The target was the Like-Sm ribonucleoprotein core from Thermoproteota.

Target sequence: MSQQRPASPLRVLREARNRVILVKLKDGSEYIGKLELTDGTMNLILSDCVEVDSETMEPKVKYGRVLIRGSMVVFVSVDYELYGKLPEVSGA

Starting antibody Fv, numbered sequentially along each chain: VH: QVQLVQSGAEVKKPGSSVKVSCKASGGIFDDYWMHWVRQAPGQGLEWIGRILPVVSYVNYNQKFKGRATITADKSTSTAYMELSSLRSEDTAVYYCARLLNLKSYVLGYWGQGTLVTVSS VL: QIQLTQSPSSLSASVGDRVTITCSASSSSKYFYWYQQKPGKAPKAWIYYISNLVSGVPSRFSGSGSGTDYTLTISSLQPEDFATYYCQQRSKSSWTFGGGTKVEIK

All structures were modelled rather than measured, so every effect on binding is a prediction.

## Mutant 1

Heavy-chain Y57H and V58K with light-chain K92V seemed to diminish predicted affinity greatly. Heavy-chain Tyr57 had rested on a hydrophobic patch of target Val20, Ile21, Leu22, Ile32 and Met57, while light-chain Lys92 had formed a salt bridge with target Glu30. Histidine is more polar than tyrosine and valine is uncharged, so both contacts may have suffered. The mutant could not be placed reliably, and the parent sequence was kept.

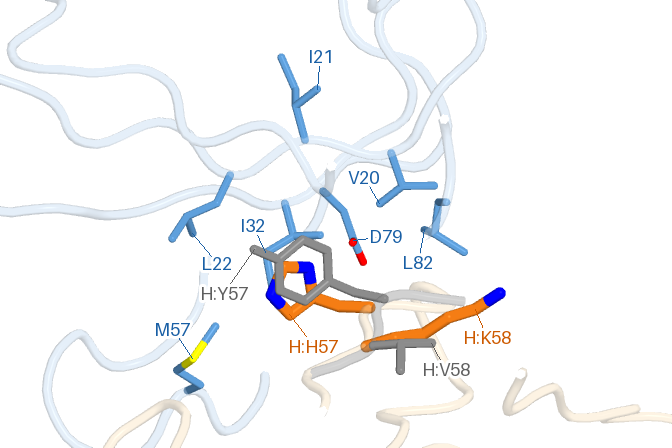
Heavy-chain Y57H and V58K overlaid on the parent pose near target Val20, Ile32 and Asp79, with old side chains gray, new ones orange and target residues blue. Only one of the repeated predictions is pictured each time, with dashes for its possible hydrogen bonds; only those that persist from model to model count as bonds in the text.

## Mutant 2

With heavy-chain D31M, W33V and Y57E, the target was expected to be held more weakly. Heavy-chain Asp31 had paired with target Lys62, and heavy-chain Trp33 had lain against target Met57, hydrogen-bonding to its backbone. The new pose was uncertain, but losing these contacts or bringing charge to the hydrophobic patch could explain the decline. The edits were dropped.

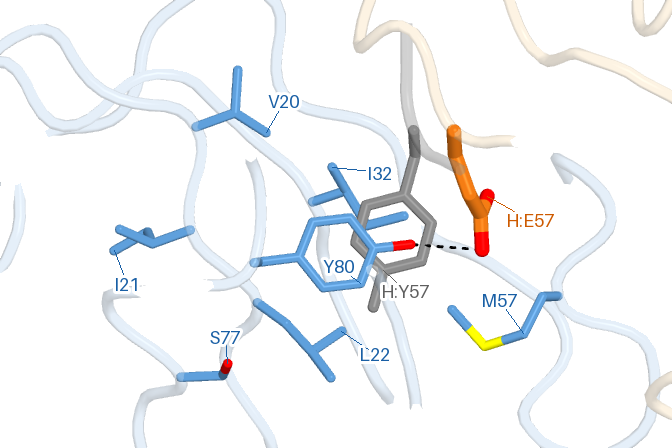
Heavy-chain Y57E near target Val20, Leu22, Ile32 and Met57.

## Mutant 3

When heavy-chain D31I and N59G and light-chain K92T were applied, predicted binding went down sharply. No dependable pose emerged, though removing the charged partners of target Lys62 and Glu30 was a plausible cause. The parent sequence stood.

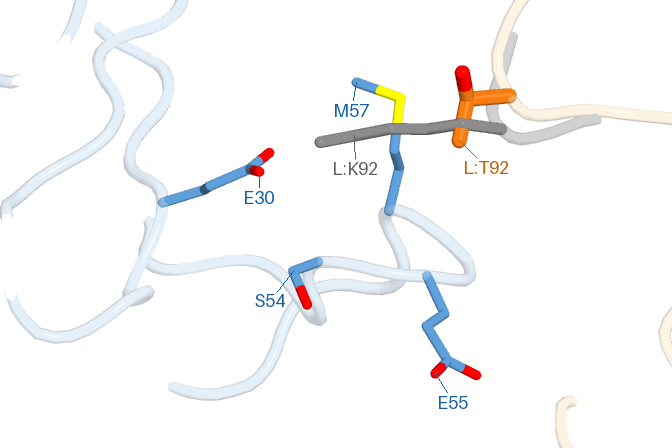
Light-chain K92T overlaid on the parent pose near target Glu30 and Ser54.

## Mutant 4

Due to heavy-chain R50F, V55Q and Y105E, the modelled interaction was badly undermined, and the edits were discarded. Heavy-chain Val55 had touched target Ile32 and Val50, and heavy-chain Tyr105 had hydrogen-bonded to target Glu58 and the Thr56 backbone. Glutamate may have repelled target Glu58, although the new contacts were unresolved.

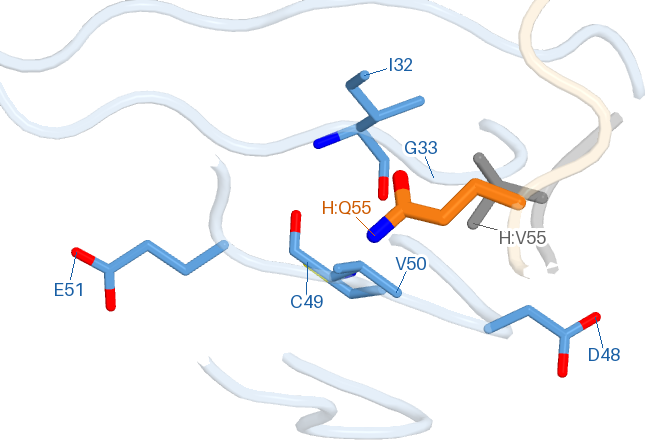
Heavy-chain V55Q overlaid on the parent pose near target Ile32, Asp48 and Val50.

## Mutant 5

Heavy-chain R50Y, V58K and Y105A appeared to cut predicted affinity severely and were not kept. Heavy-chain Arg50 and Val58 had only grazed the target, whereas alanine removed the ring that had covered target Thr56 and Glu58. With three edits and no trustworthy pose, the cause remained open.

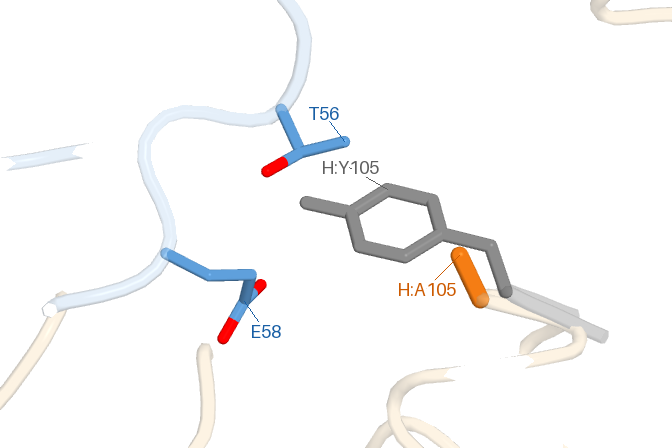
Heavy-chain Y105A overlaid on the parent pose near target Thr56 and Glu58.

## Mutant 6

With heavy-chain R50T and light-chain R90Q and K92Y, the predicted hold on the target was far weaker. Light-chain Arg90 and Lys92 had hydrogen-bonded to the backbones of target Glu55 and Ser54, respectively. Placement was uncertain, but stripping positive charge from beside this acidic loop probably hurt. The edits were dropped.

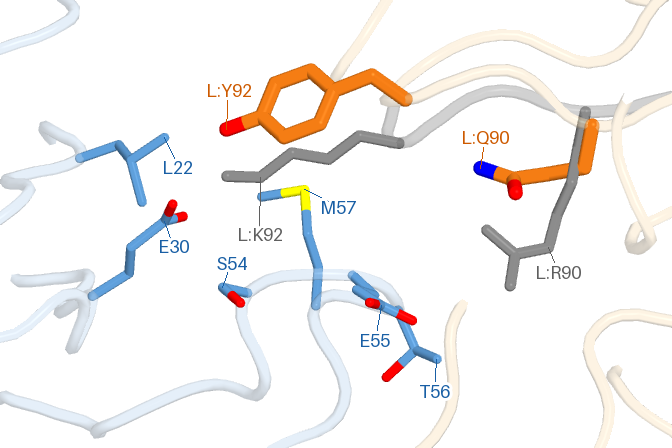
Light-chain K92Y and R90Q overlaid on the parent pose near target Glu30, Ser54 and Glu55.

## Mutant 7

Once heavy-chain W33Q, V55A and S56I were applied, computed binding fell steeply, and the parent sequence was retained. Heavy-chain Ser56 had scarcely reached target Val20. The other two edits shrank side chains that had met target Met57, Ile32 and Val50, suggesting lost packing, though no reliable pose confirmed it.

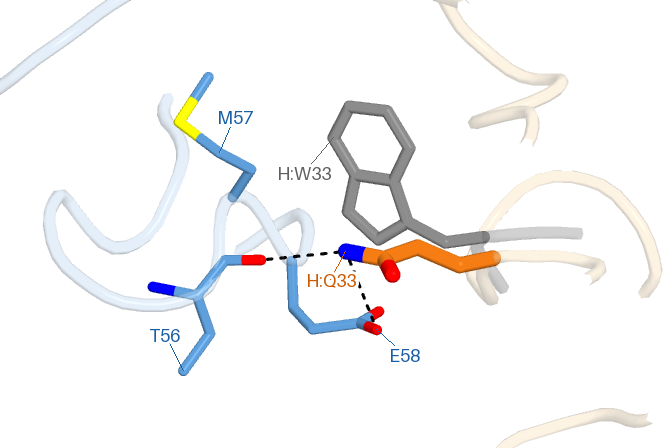
Heavy-chain W33Q near target Thr56, Met57 and Glu58.

## Mutant 8

Owing to heavy-chain W33I alone, the predicted interaction was weakened, and the edit was set aside. Isoleucine is hydrophobic but offers neither a flat ring for target Met57 nor a side-chain donor for its backbone. Hydrophobicity alone therefore seemed insufficient, although the pose was unclear.

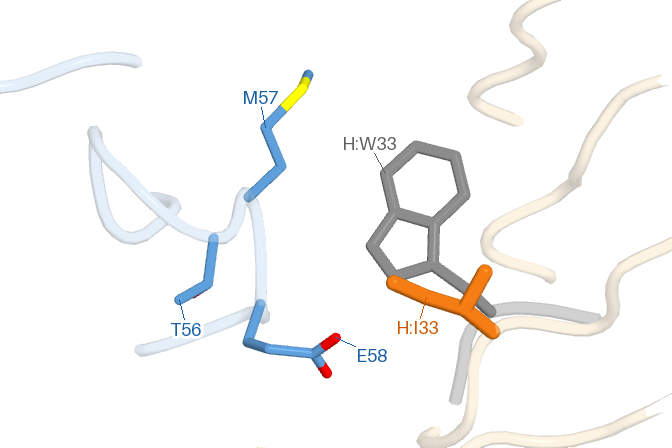
Heavy-chain W33I overlaid on the parent pose near target Thr56, Met57 and Glu58.

## Mutant 9

Heavy-chain D31Y and R50I with light-chain K92R seemed to lower predicted affinity. The light-chain edit preserved a positive charge for target Glu30, but the heavy-chain edits removed two charges, including the partner of target Lys62. Their effects could not be separated, the pose was doubtful, and none was carried forward.

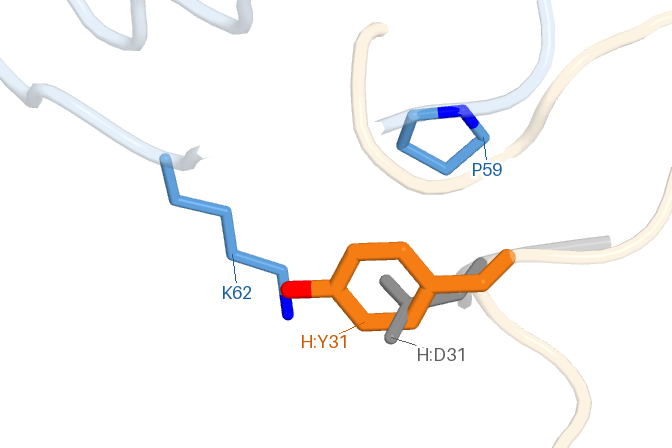
Heavy-chain D31Y overlaid on the parent pose near target Pro59 and Lys62.

## Mutant 10

With light-chain K92I alone, the target was predicted to be held much more weakly, so lysine stayed. No convincing pose was obtained, but an isoleucine side chain cannot reproduce the salt bridge to target Glu30 or the hydrogen bond to the target Ser54 backbone. The position appeared to need a positively charged donor.

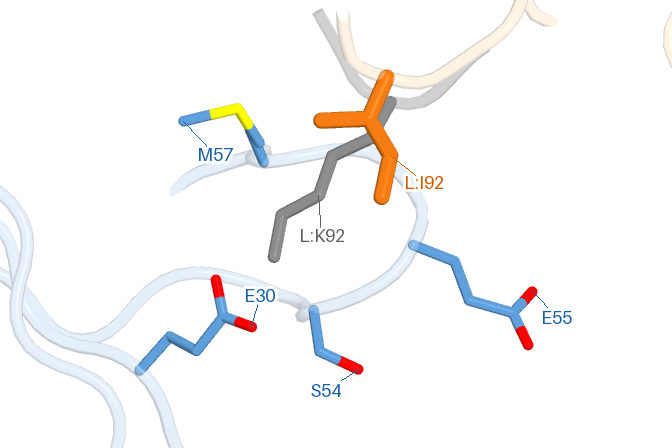
Light-chain K92I overlaid on the parent pose near target Glu30, Ser54 and Met57.

## Mutant 11

When heavy-chain Y57E, L99N and Y105F were introduced, predicted binding dropped markedly. Heavy-chain Leu99 had only brushed target Glu58. Glutamate probably suited the hydrophobic patch poorly, and phenylalanine lacked tyrosine's hydrogen-bonding hydroxyl, but the new contacts could not be established. The parent sequence was unchanged.

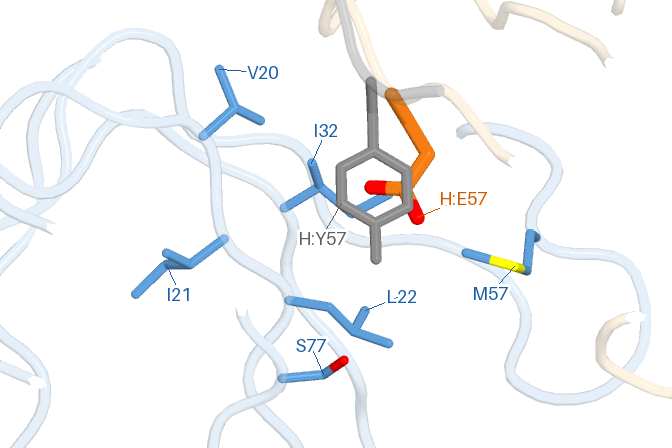
Heavy-chain Y57E overlaid on the parent pose near target Val20, Leu22 and Ile32.

## Mutant 12

Due to heavy-chain W33R, the computed interaction was severely undermined, and tryptophan was kept. Arginine can donate hydrogen bonds, but its flexible, charged side chain was presumably a poor substitute for an aromatic face against target Met57. Its placement remained uncertain.

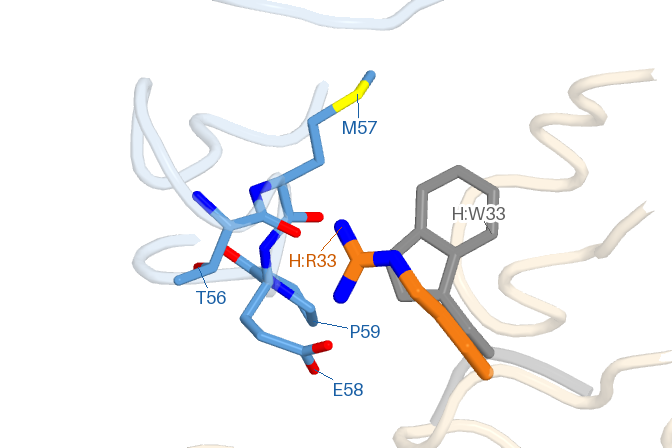
Heavy-chain W33R overlaid on the parent pose near target Met57, Glu58 and Pro59.

## Mutant 13

Heavy-chain V55P seemed to enhance predicted affinity greatly, and this mutant became the parent sequence. Where valine had touched target Ile32 and Val50, proline nestled against target Val20, Ile32, Gly33 and Asp48.

The pose shifted. Heavy-chain Arg50 gained a salt bridge to target Glu58, heavy-chain Val54 met target Asp48, and light-chain Arg90 hydrogen-bonded to the target Thr56 backbone. Heavy-chain Leu52 and Leu102 lost their packing against target Pro59 and Glu58, respectively. Proline restricts the backbone and may have set CDR-H2 in a shape that seated the whole binder better.

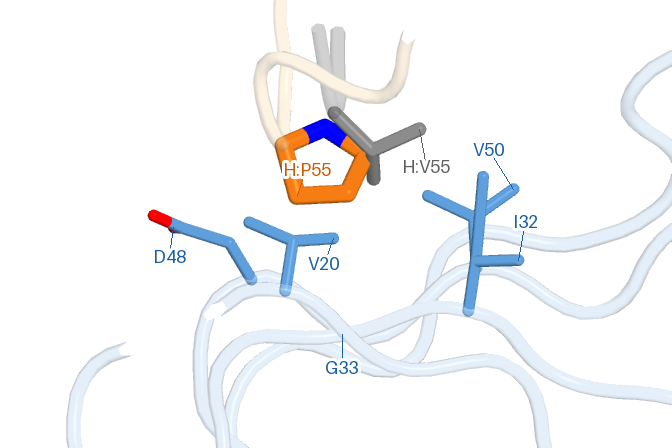
Heavy-chain V55P near target Val20, Ile32, Gly33, Asp48 and Val50.

## Mutant 14

With heavy-chain D31T, V54D and L99I, the target was expected to be held far more weakly, and the edits were discarded. In a shifted pose, heavy-chain Asp54 formed a salt bridge with target Lys62 but sat close to target Asp48, probably turning valine's packing into repulsion. Heavy-chain Thr31 lost aspartate's bridge to target Lys62, while heavy-chain Ile99, like leucine, hardly met target Glu58.

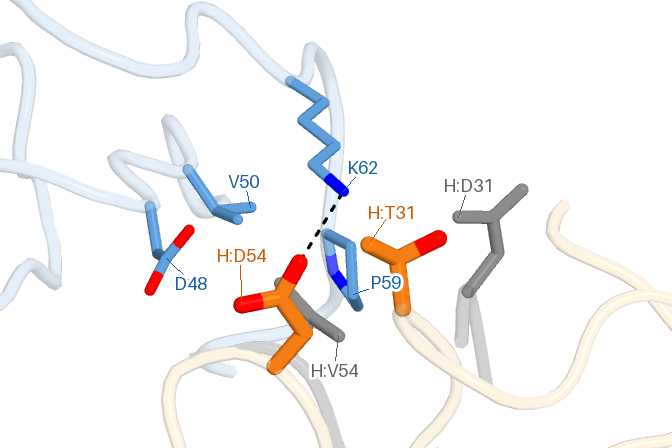
Heavy-chain V54D and D31T near target Asp48, Pro59 and Lys62.

## Mutant 15

When heavy-chain W33Y and Y105H and light-chain K92R were applied, predicted binding went up, and all three entered the parent sequence. Heavy-chain Tyr33 kept the backbone hydrogen bond to target Met57 and extended its packing to target Glu58 and Pro59. Heavy-chain His105 still covered target Thr56 and Glu58, and light-chain Arg92 preserved the bonds to target Glu30 and Ser54.

As the pose moved, heavy-chain Leu52 regained target Pro59, heavy-chain Tyr57 reached target Tyr80, and heavy-chain Lys65 left target Glu81. Broader packing may have helped, but no single edit could be credited.

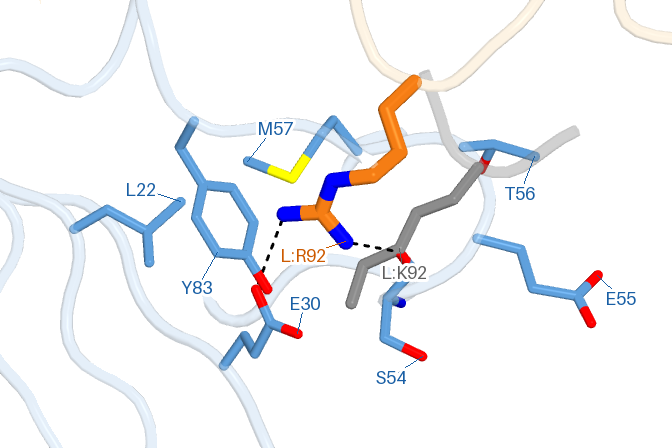
Light-chain K92R near target Glu30, Ser54, Glu55 and Met57.

## Mutant 16

Due to heavy-chain Y57F and H105L and light-chain W95Y, the modelled interaction was reinforced, and the edits were kept. Heavy-chain Phe57 retained target Val20, Ile32, Met57 and Tyr80, and heavy-chain Leu105 retained target Thr56 and Glu58. Light-chain Tyr95, like tryptophan, only skimmed target Glu58, while light-chain Arg90 lost its packing against target Thr56. These nearly unchanged contacts did not explain the gain.

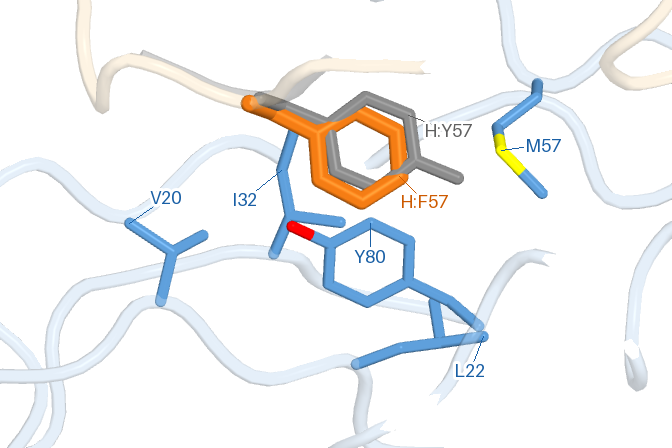
Heavy-chain Y57F near target Val20, Ile32, Met57 and Tyr80.

## Final design

The best design carried heavy-chain W33Y, V55P, Y57F and Y105L with light-chain K92R and W95Y, and was predicted to bind far better than the start.

Final sequence: VH: QVQLVQSGAEVKKPGSSVKVSCKASGGIFDDYYMHWVRQAPGQGLEWIGRILPVPSFVNYNQKFKGRATITADKSTSTAYMELSSLRSEDTAVYYCARLLNLKSLVLGYWGQGTLVTVSS VL: QIQLTQSPSSLSASVGDRVTITCSASSSSKYFYWYQQKPGKAPKAWIYYISNLVSGVPSRFSGSGSGTDYTLTISSLQPEDFATYYCQQRSRSSYTFGGGTKVEIK

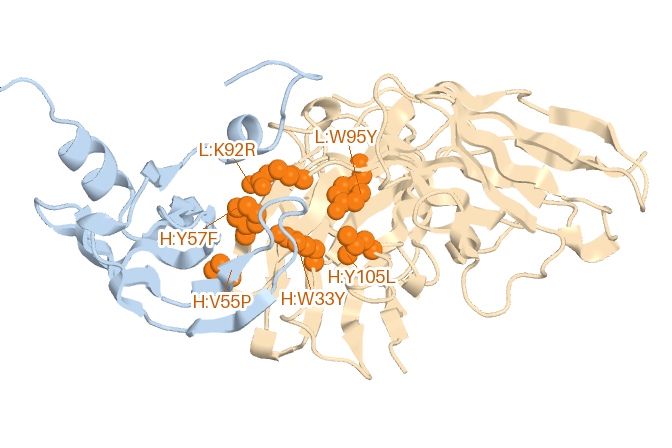
The final complex, with the target pale blue, the binder pale orange and side chains that differ from the start as orange spheres.

## What the predictions favored

Around the target's acidic Ser54–Pro59 loop, the predictions favored positive charge: heavy-chain Arg50 and light-chain Arg90 for target Glu58, and lysine or arginine at light-chain 92 for target Glu30 and the Ser54 backbone. They also favored an aromatic hydrogen-bond donor at heavy-chain 33 for target Met57. Light-chain Tyr31 bonded to target Glu55, while packing alone appeared sufficient at heavy-chain 105.

On the hydrophobic patch around target Val20 and Ile32, the preferred residues were proline at heavy-chain 55, the only edit shown to help on its own, and phenylalanine or tyrosine at heavy-chain 57. Heavy-chain Asp30 and Asp31 supplied negative charge for target Lys62.

Single edits argued against isoleucine or arginine at heavy-chain 33 and isoleucine at light-chain 92. Combined edits argued, less directly, against acidic residues at heavy-chain 54, 57 or 105 and against removing the charges at heavy-chain 31 and 50.